A binder to this site on bacterial steroid delta-isomerase faces a mixed chemical problem. Aromatic and aliphatic side chains lie close to acidic and basic ones, so covering the greasy surface has to be balanced against the cost of taking water away from charges.

Target sequence: MPTEQTMRQAMQAYIDLFNVSDSAGIAELYAEDATVEDPVGTELKAGKPAIAAFYKMAVATGAKLKLAAPIRASHGNSAAMAFEVELNMPEGRAVIRVIDVMTFNDAGKFTSMRAYWGKEDMVVLS

Starting nanobody (VHH): EVQLVESGGGLVQPGRSLTLSCAASGFTVSTSFVGWYRQAPGKQRELVAAIARDVIDYADSVKGRFTISRDNAKNSIYLQMNSLRPEDTALYYCARRPGWFSGDIGAVWGQGTQVTVSS

This is the structural model for those sequences.
């Protein structure tokens, strides 16, 4: 079982690494056989090579993440965070309100990431 | 207004090649997440190839056969499709997306160009 501190640190590292475009660092937070579902209900990315490719593309867009609330640990092997994704669109700057939920293995690596956001969670700021 | 106009689709025999073109207006392709997607009858729309700055991603099913490219002077993207197979039959869309994530939210789509691969 990972500690609460270990889980909080990994969740914070995800944000920090994304914001400096370190996609290789993000991939290293994941176990070899982990999965990413972003958003939930769409194509699953399975295994570290697919996850690494996903994040390499993600950081290339220039999006930035900002925590909207303190990271939530748990009494188990899962943690969650709410954040906003800031991105540029031709219509203007846009924000997506996202909740990520991760599960962890005993080594403190992510075994899954599920991102919750729907169409009402994307807001274009004129 | 953001617009994308696809062209170049058609009926081709298996093993042949086809080039799709997408002319974009209302945004700059060189600084955007843009790509080619396809939807076969009864299937979900799926990524074929995407480009953002200097990073390119391909669906596993088209790697080695398809090539995405960008012409910044014409504000256009292209899909070179070689060694076409019947399972490549689909309506092909060009899209500008808000980011790397899956799903269609916030995307702007063209009307699509039909590619049919049959004997």
């Amino acid at each position: 079982m990972p500690t609460e501190q270990t889980m909080r640190q990994a969740m914070q590292a995800y944000i920090d690494l994304f914001n400096v475009s370190d996609s290789a660092g993000i991939a290293e937070l994941y176990a070899e056989d982990a999965t990413v579902e972003d958003p939930v209900g769409t194509e699953l990315k399975a295994g570290k090579p697919a996850i690494a490719a996903f994040y390499k593309m993600a950081v290339a867009t220039g999006a930035k993440l900002k925590l909207a609330a303190p990271i939530r640990a748990s009494h188990g092997n899962s943690a969650a965070m709410a954040f906003e994704v800031e991105l540029n669109m031709p219509e203007g700057r846009a924000v997506i309100r996202v909740i990520d939920v991760m599960t962890f293995n005993d080594a403190g690596k992510f075994t899954s990431m599920r991102a919750y956001w729907g169409k009402e969670d994307m807001v274009v700021l004129s | 207004e953001v617009q994308l106009v696809e062209s170049g689709g058609g009926l081709v025999q298996p093993g042949r090649s086809l080039t799709l073109s997408c002319a974009a207006s209302g945004f700059t392709v060189s600084t955007s997440f843009v790509g080619w997607y396809r939807q076969a009858p009864g299937k979900q729309r799926e990524l074929v190839a995407a480009i953002a700055r200097d990073v390119i991603d391909y669906a596993d099913s088209v790697k080695g056969r398809f090539t995405i490219s960008r012409d910044n002077a014409k504000n256009s993207i292209y899909l070179q499709m070689n060694s076409l197979r019947p399972e490549d039959t689909a309506l092909y869309y060009c899209a500008r997306r808000p980011g790397w994530f899956s799903g269609d939210i916030g995307a702007v789509w063209g009307q699509g160009t039909q590619v049919t691969v049959s004997s």

Numbering is sequential along each chain, not by an antibody scheme. Every structure and outcome here is a computed prediction, and none comes from an experiment. All substitutions are in the binder.

## Variant 1: A52->V and P98->L

In CDR2, A52 only grazes target M57, A60 and T61, while P98 in CDR3 rests on target M89 and M122. The double substitution outperforms the start in silico and becomes the best design so far.

V52 now sits against the helix residues that alanine only brushed, and L98 adds target L87 to proline's partners. Binder S102 also gains a hydrogen bond to the backbone of target E43. Fuller hydrophobic packing probably helps, though neither substitution can be credited alone.

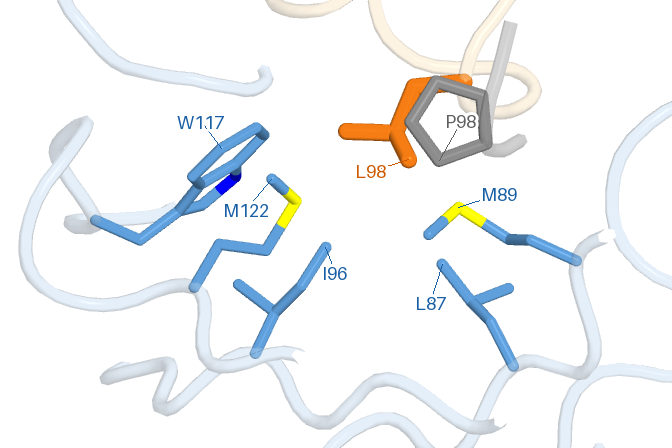
P98->L beside target L87, M89 and M122, with the old side chain gray, the new one orange and target residues blue. In every panel, a dashed line is a polar contact in that particular model; a bond that most other predictions lack is treated as absent in the text.

## Variant 2: S102->W

S102 in CDR3 makes a backbone-to-backbone hydrogen bond with target D38 and also bonds to the backbone of target E43. With tryptophan, the design underperforms the best so far in silico.

The pose shifts, and W102 lies against target V85, L87, A94, I96 and M122. This greasy contact apparently does not repay the lost hydrogen bonds.

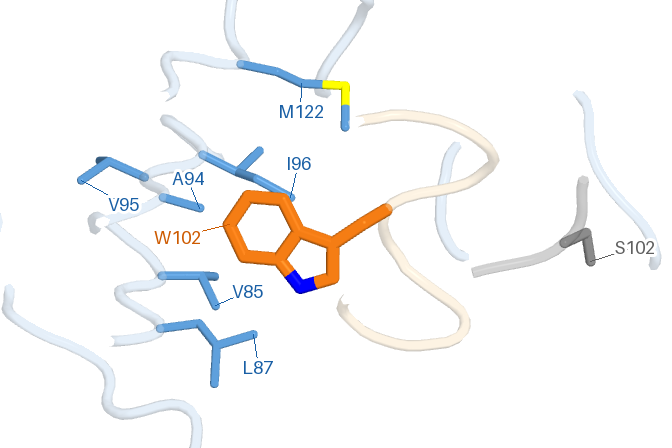
S102->W near target V85, L87, I96 and M122, with the old binder laid onto the new pose.

## Variant 3: V52->K

V52 covers M57, A60 and T61 on the target helix. Lysine underperforms by a wide margin in silico, and the complex cannot be modelled reliably. A long, charged side chain is probably a poor match for this snug, largely nonpolar spot.

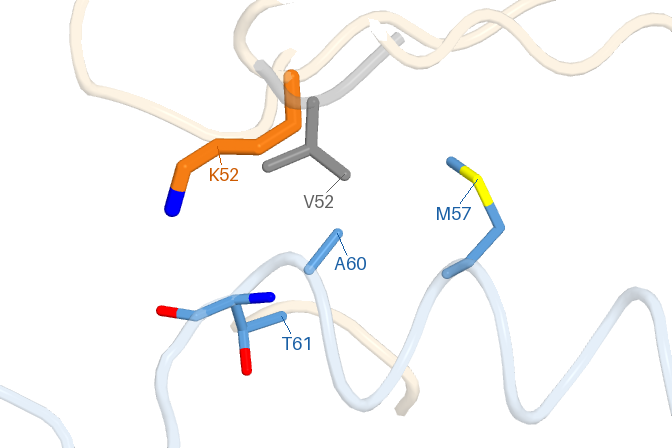
V52->K with target M57, A60 and T61.

## Variant 4: S102->R

Arginine replaces the serine that hydrogen-bonds to target D38 and E43. In silico, this variant underperforms the best design so far.

R102 forms a salt bridge with target E43, but it also approaches the positive target K45, and serine's hydrogen bonds are gone. Those costs likely outweigh the new ion pair.

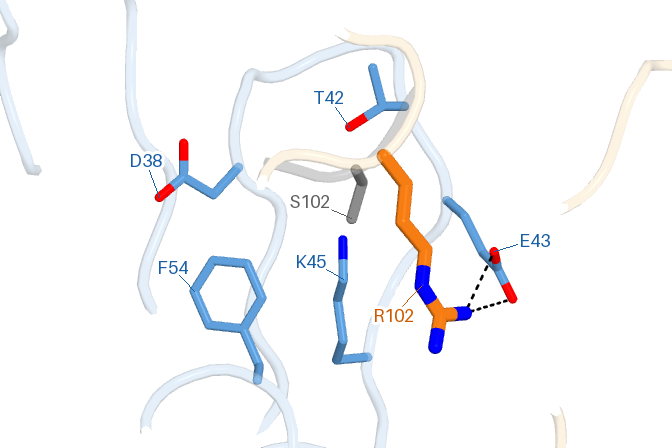
R102's surroundings in S102->R, including target D38, E43 and K45.

## Variant 5: S102->P

The same serine, with its links to the target backbone at D38 and E43, becomes proline. The result underperforms in silico, so serine stays.

P102 touches target P39 and T42 without hydrogen bonding. Proline has no backbone NH and restricts loop geometry, either of which could break the pairing with target D38, a loss common to all the replacements tried here.

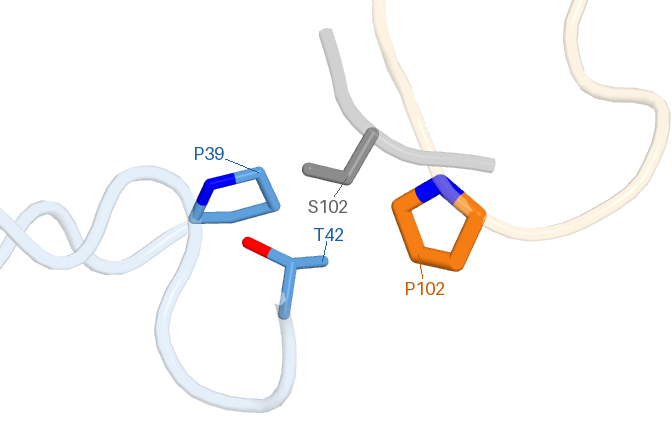
S102->P by target P39 and T42, with the old binder superimposed on the new pose.

## Variant 6: I56->F

I56 in CDR2 makes only glancing contact with target M57. Phenylalanine performs about level with the best design so far in silico and is not carried forward.

The ring likewise just skims target M57, which suggests that added bulk here has little to engage.

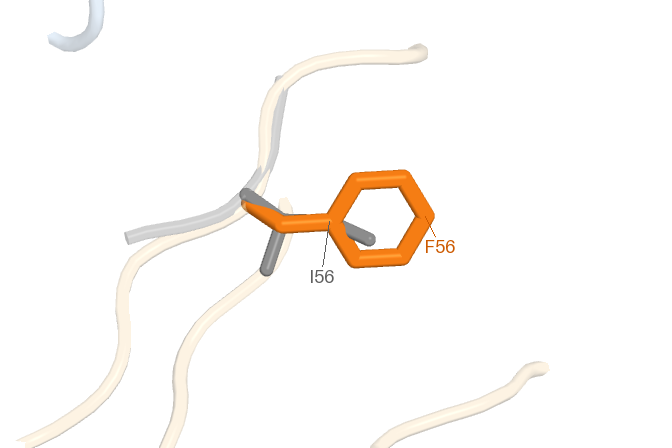
I56->F, with no target residue near enough to draw.

## Variant 7: V52->F

An aromatic ring takes the place of the valine lying against target M57, A60 and T61. It underperforms severely in silico.

No dependable binding pose emerges. Since phenylalanine is nonpolar too, the likely trouble is its size next to the target helix.

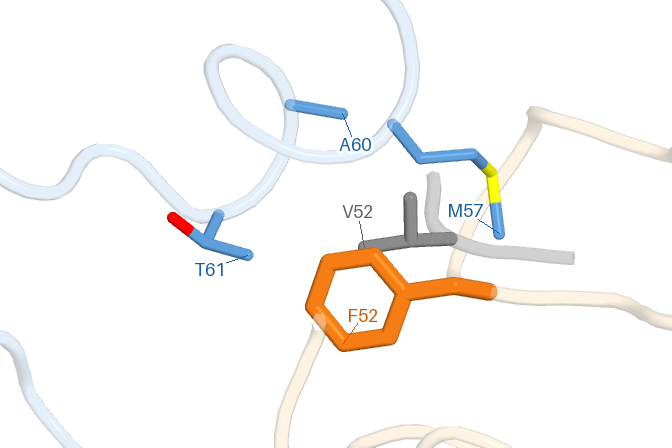
V52->F alongside target M57, A60 and T61.

## Variant 8: V52->M

Here the valine facing target M57, A60 and T61 gives way to flexible methionine. This design underperforms the valine version in silico.

M52 keeps target A60 and T61 but misses M57, and binder W100 loses touch with target V85. Flexibility may let the longer chain fit without reproducing valine's packing.

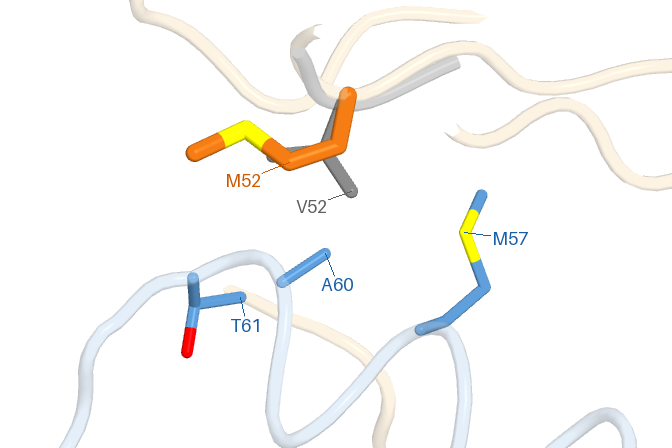
V52->M next to target M57, A60 and T61.

## Variant 9: V52->L

Leucine adds one carbon to the side chain that meets target M57, A60 and T61. In silico it underperforms, and V52 is retained.

L52 reaches the same residues, but binder F33 loses target T61 and binder D57 loses target M57. The extra length seems to disturb its neighbours, consistent with a space suited to compact valine.

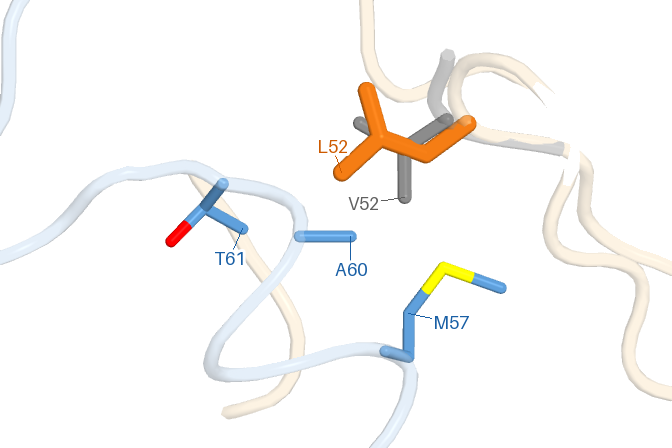
V52->L against target M57, A60 and T61.

## Variant 10: F33->V and V55->L

F33 in CDR1 leans on target M57 and T61, and V55 in CDR2 on target K56, M57 and A60. Together, the substitutions greatly underperform the best design so far in silico.

The binder's placement becomes uncertain. Shrinking one side chain while lengthening another may spoil the fit around the target helix, but their effects cannot be separated.

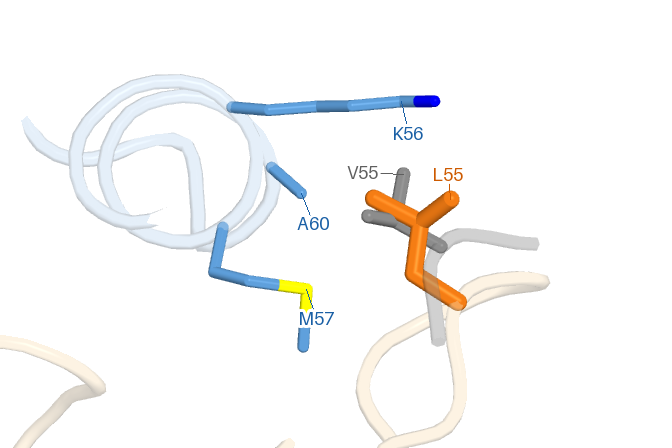
V55->L with target K56, M57 and A60.

## Variant 11: F101->V

F101 in CDR3 contacts target I96 and W117. Cutting it back to valine gives a design that underperforms in silico.

V101 retains only target W117, and binder W100 loses target M57. Valine is probably too short to span the hydrophobic surface that the ring covers.

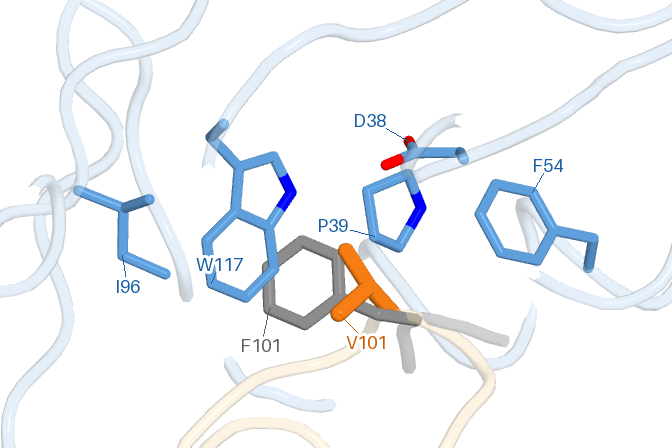
F101->V among target D38, P39, F54, I96 and W117.

## Variant 12: G103->N

G103 in CDR3 has no consistent contact with the target. Asparagine outperforms glycine in silico, making this the best design so far.

N103 settles against target P39 and W117, while binder I105 trades target P39 for K119 and M122. The hydrogen bond from binder S102 to target E43 disappears, so it seems dispensable. A side chain at 103 likely fills unused space and may steady the loop.

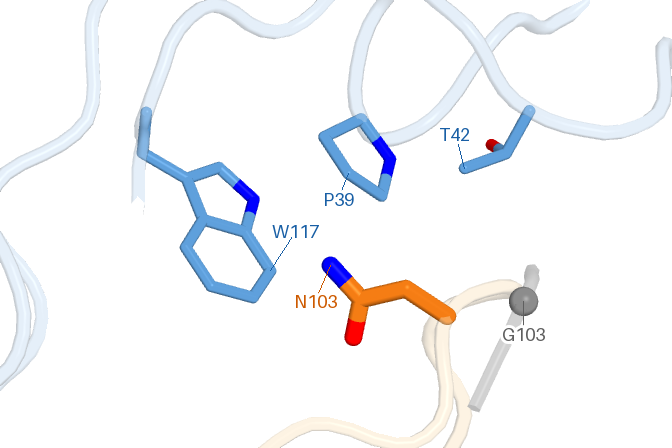
G103->N near target P39, T42 and W117.

## Variant 13: S32->D and F101->Y

S32 in CDR1 brushes target P90, and F101 now nestles among target D38, L87, I96 and W117. The pair underperforms heavily in silico.

D32 remains marginal. Y101 contacts target D38, P39 and W117 but leaves L87 and I96, and binder S102 loses its backbone bond to target D38. The added hydroxyl may displace the ring, although the new charge at 32 could also contribute.

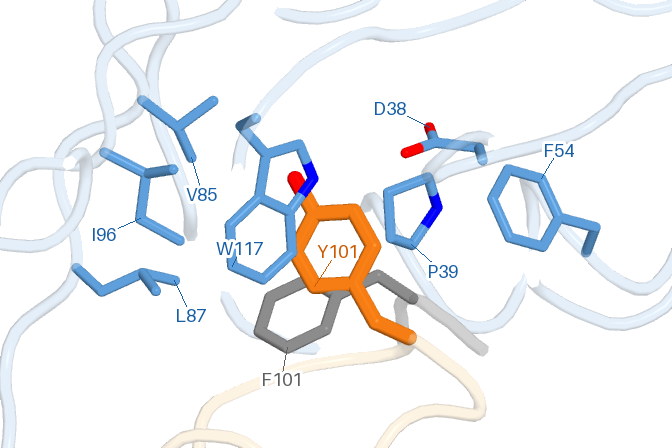
F101->Y amid target D38, P39, L87, I96 and W117.

## Variant 14: I105->L

I105 in CDR3 lies across target W117, K119 and M122. Its isomer leucine underperforms it in silico.

L105 has the same partners, so the contacts do not explain the difference.

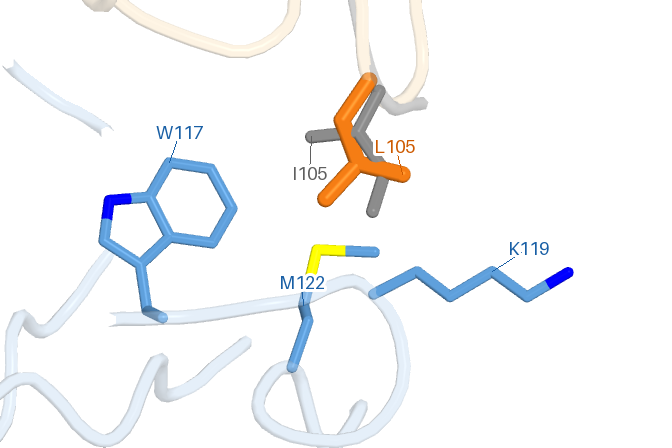
I105->L beside target W117, K119 and M122.

## Variant 15: R96->S and W100->M

In CDR3, R96 forms a salt bridge with target E91, and W100 fills a pocket lined by target F18, F54, M57, A58, T61, A63, V85 and L87. In silico, this variant drastically underperforms the best design so far.

No trustworthy pose is predicted. Serine cannot supply the ion pair and methionine lacks the broad indole surface, so either loss, or both, could be responsible.

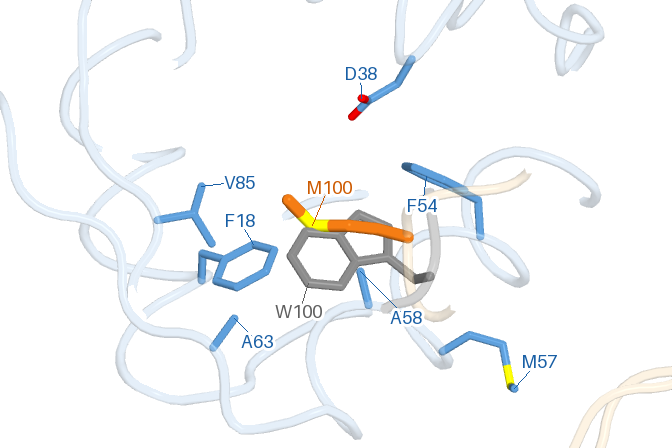
W100->M among target F18, F54, M57, A58, A63 and V85.

## Variant 16: N103->S

N103 rests against target P39 and W117. Serine outperforms it in silico and is carried forward in the best design so far.

S103 touches the same residues, leaving the gain unexplained by contacts. Perhaps a small side chain fills the gap left by glycine more comfortably than an amide does.

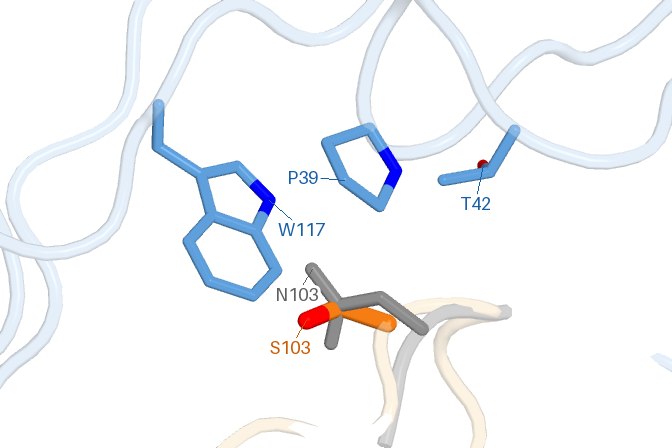
N103->S with target P39, T42 and W117.

## Variant 17: R53->P

R53 in CDR2 hydrogen-bonds to the backbone of target A60. The proline variant underperforms sharply in silico.

P53 scarcely reaches target A60, and binder V52 loses target T61. Proline removes the hydrogen bond and may also bend CDR2 away from the helix.

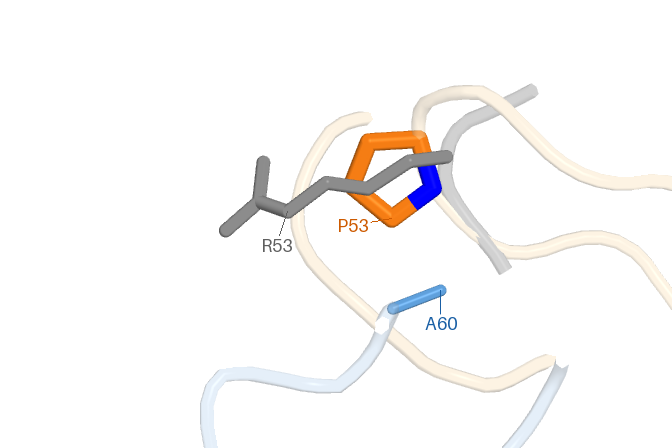
R53->P next to target A60.

## Variant 18: F33->V and F101->L

F33 covers target M57 and T61, while F101 meets target D38, L87, I96 and W117. With both rings replaced, the design underperforms by a large margin in silico.

V33 just grazes target T61, and L101 moves to target M57. Binder W100 loses target F18 and instead touches target W117 and hydrogen-bonds to D38. The rings may help seat CDR3, though this variant cannot show which matters more.

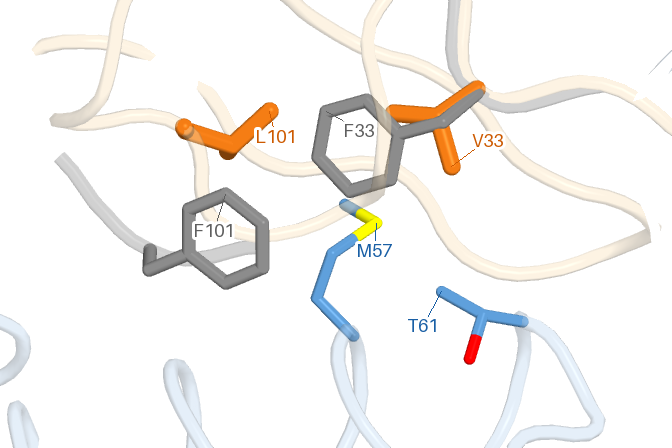
F101->L and F33->V near target M57 and T61, with the old binder overlaid on the new pose.

## The final design and what the target favors

The best design overall is variant 16, which carries A52->V, P98->L and G103->S relative to the start. It far outperforms the start in silico, and its interface is predicted with confidence.

Final sequence: EVQLVESGGGLVQPGRSLTLSCAASGFTVSTSFVGWYRQAPGKQRELVAAIVRDVIDYADSVKGRFTISRDNAKNSIYLQMNSLRPEDTALYYCARRLGWFSSDIGAVWGQGTQVTVSS

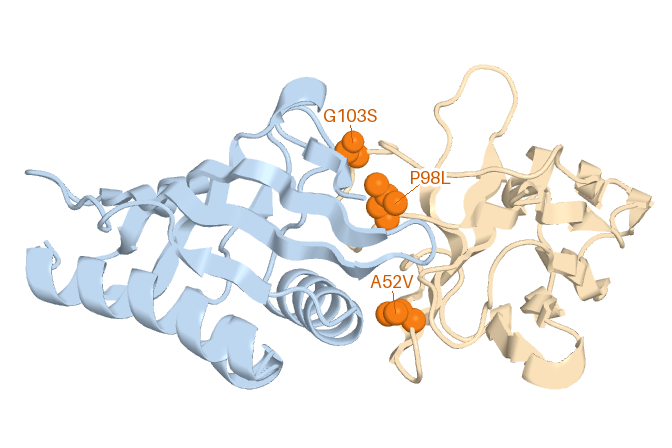
The whole final complex, with the target pale blue, the binder pale orange and side chains that differ from the start as orange spheres.

The predictions favor an aromatic core in CDR3, with binder W100 in the pocket around target F18, F54 and V85, and binder F101 spanning target L87, I96 and W117. Aliphatic side chains flank it: binder L98 by target M89 and M122, and binder I105, in preference to leucine, by target W117. Small residues are favored within the loop, where serine at 102 keeps the backbone pairing with target D38 and serine at 103 meets target P39 and W117.

Along the target helix from K56 to T61, the predictions favor close nonpolar packing from binder F33, V52 and V55. They also retain polar anchors, from binder R53 to the backbone of target A60 and from binder R96 to target E91. The evidence for binder positions 33, 55, 96, 98 and 100 is less direct, since each changes only alongside another.

For predicted binding, avoid anything charged or larger than valine at binder position 52, proline at 53, substitutions at 101 that give up target I96, and bulky residues or proline at 102. A new hydrophobic contact or salt bridge at 102 appears to be a poor trade for its backbone hydrogen bond.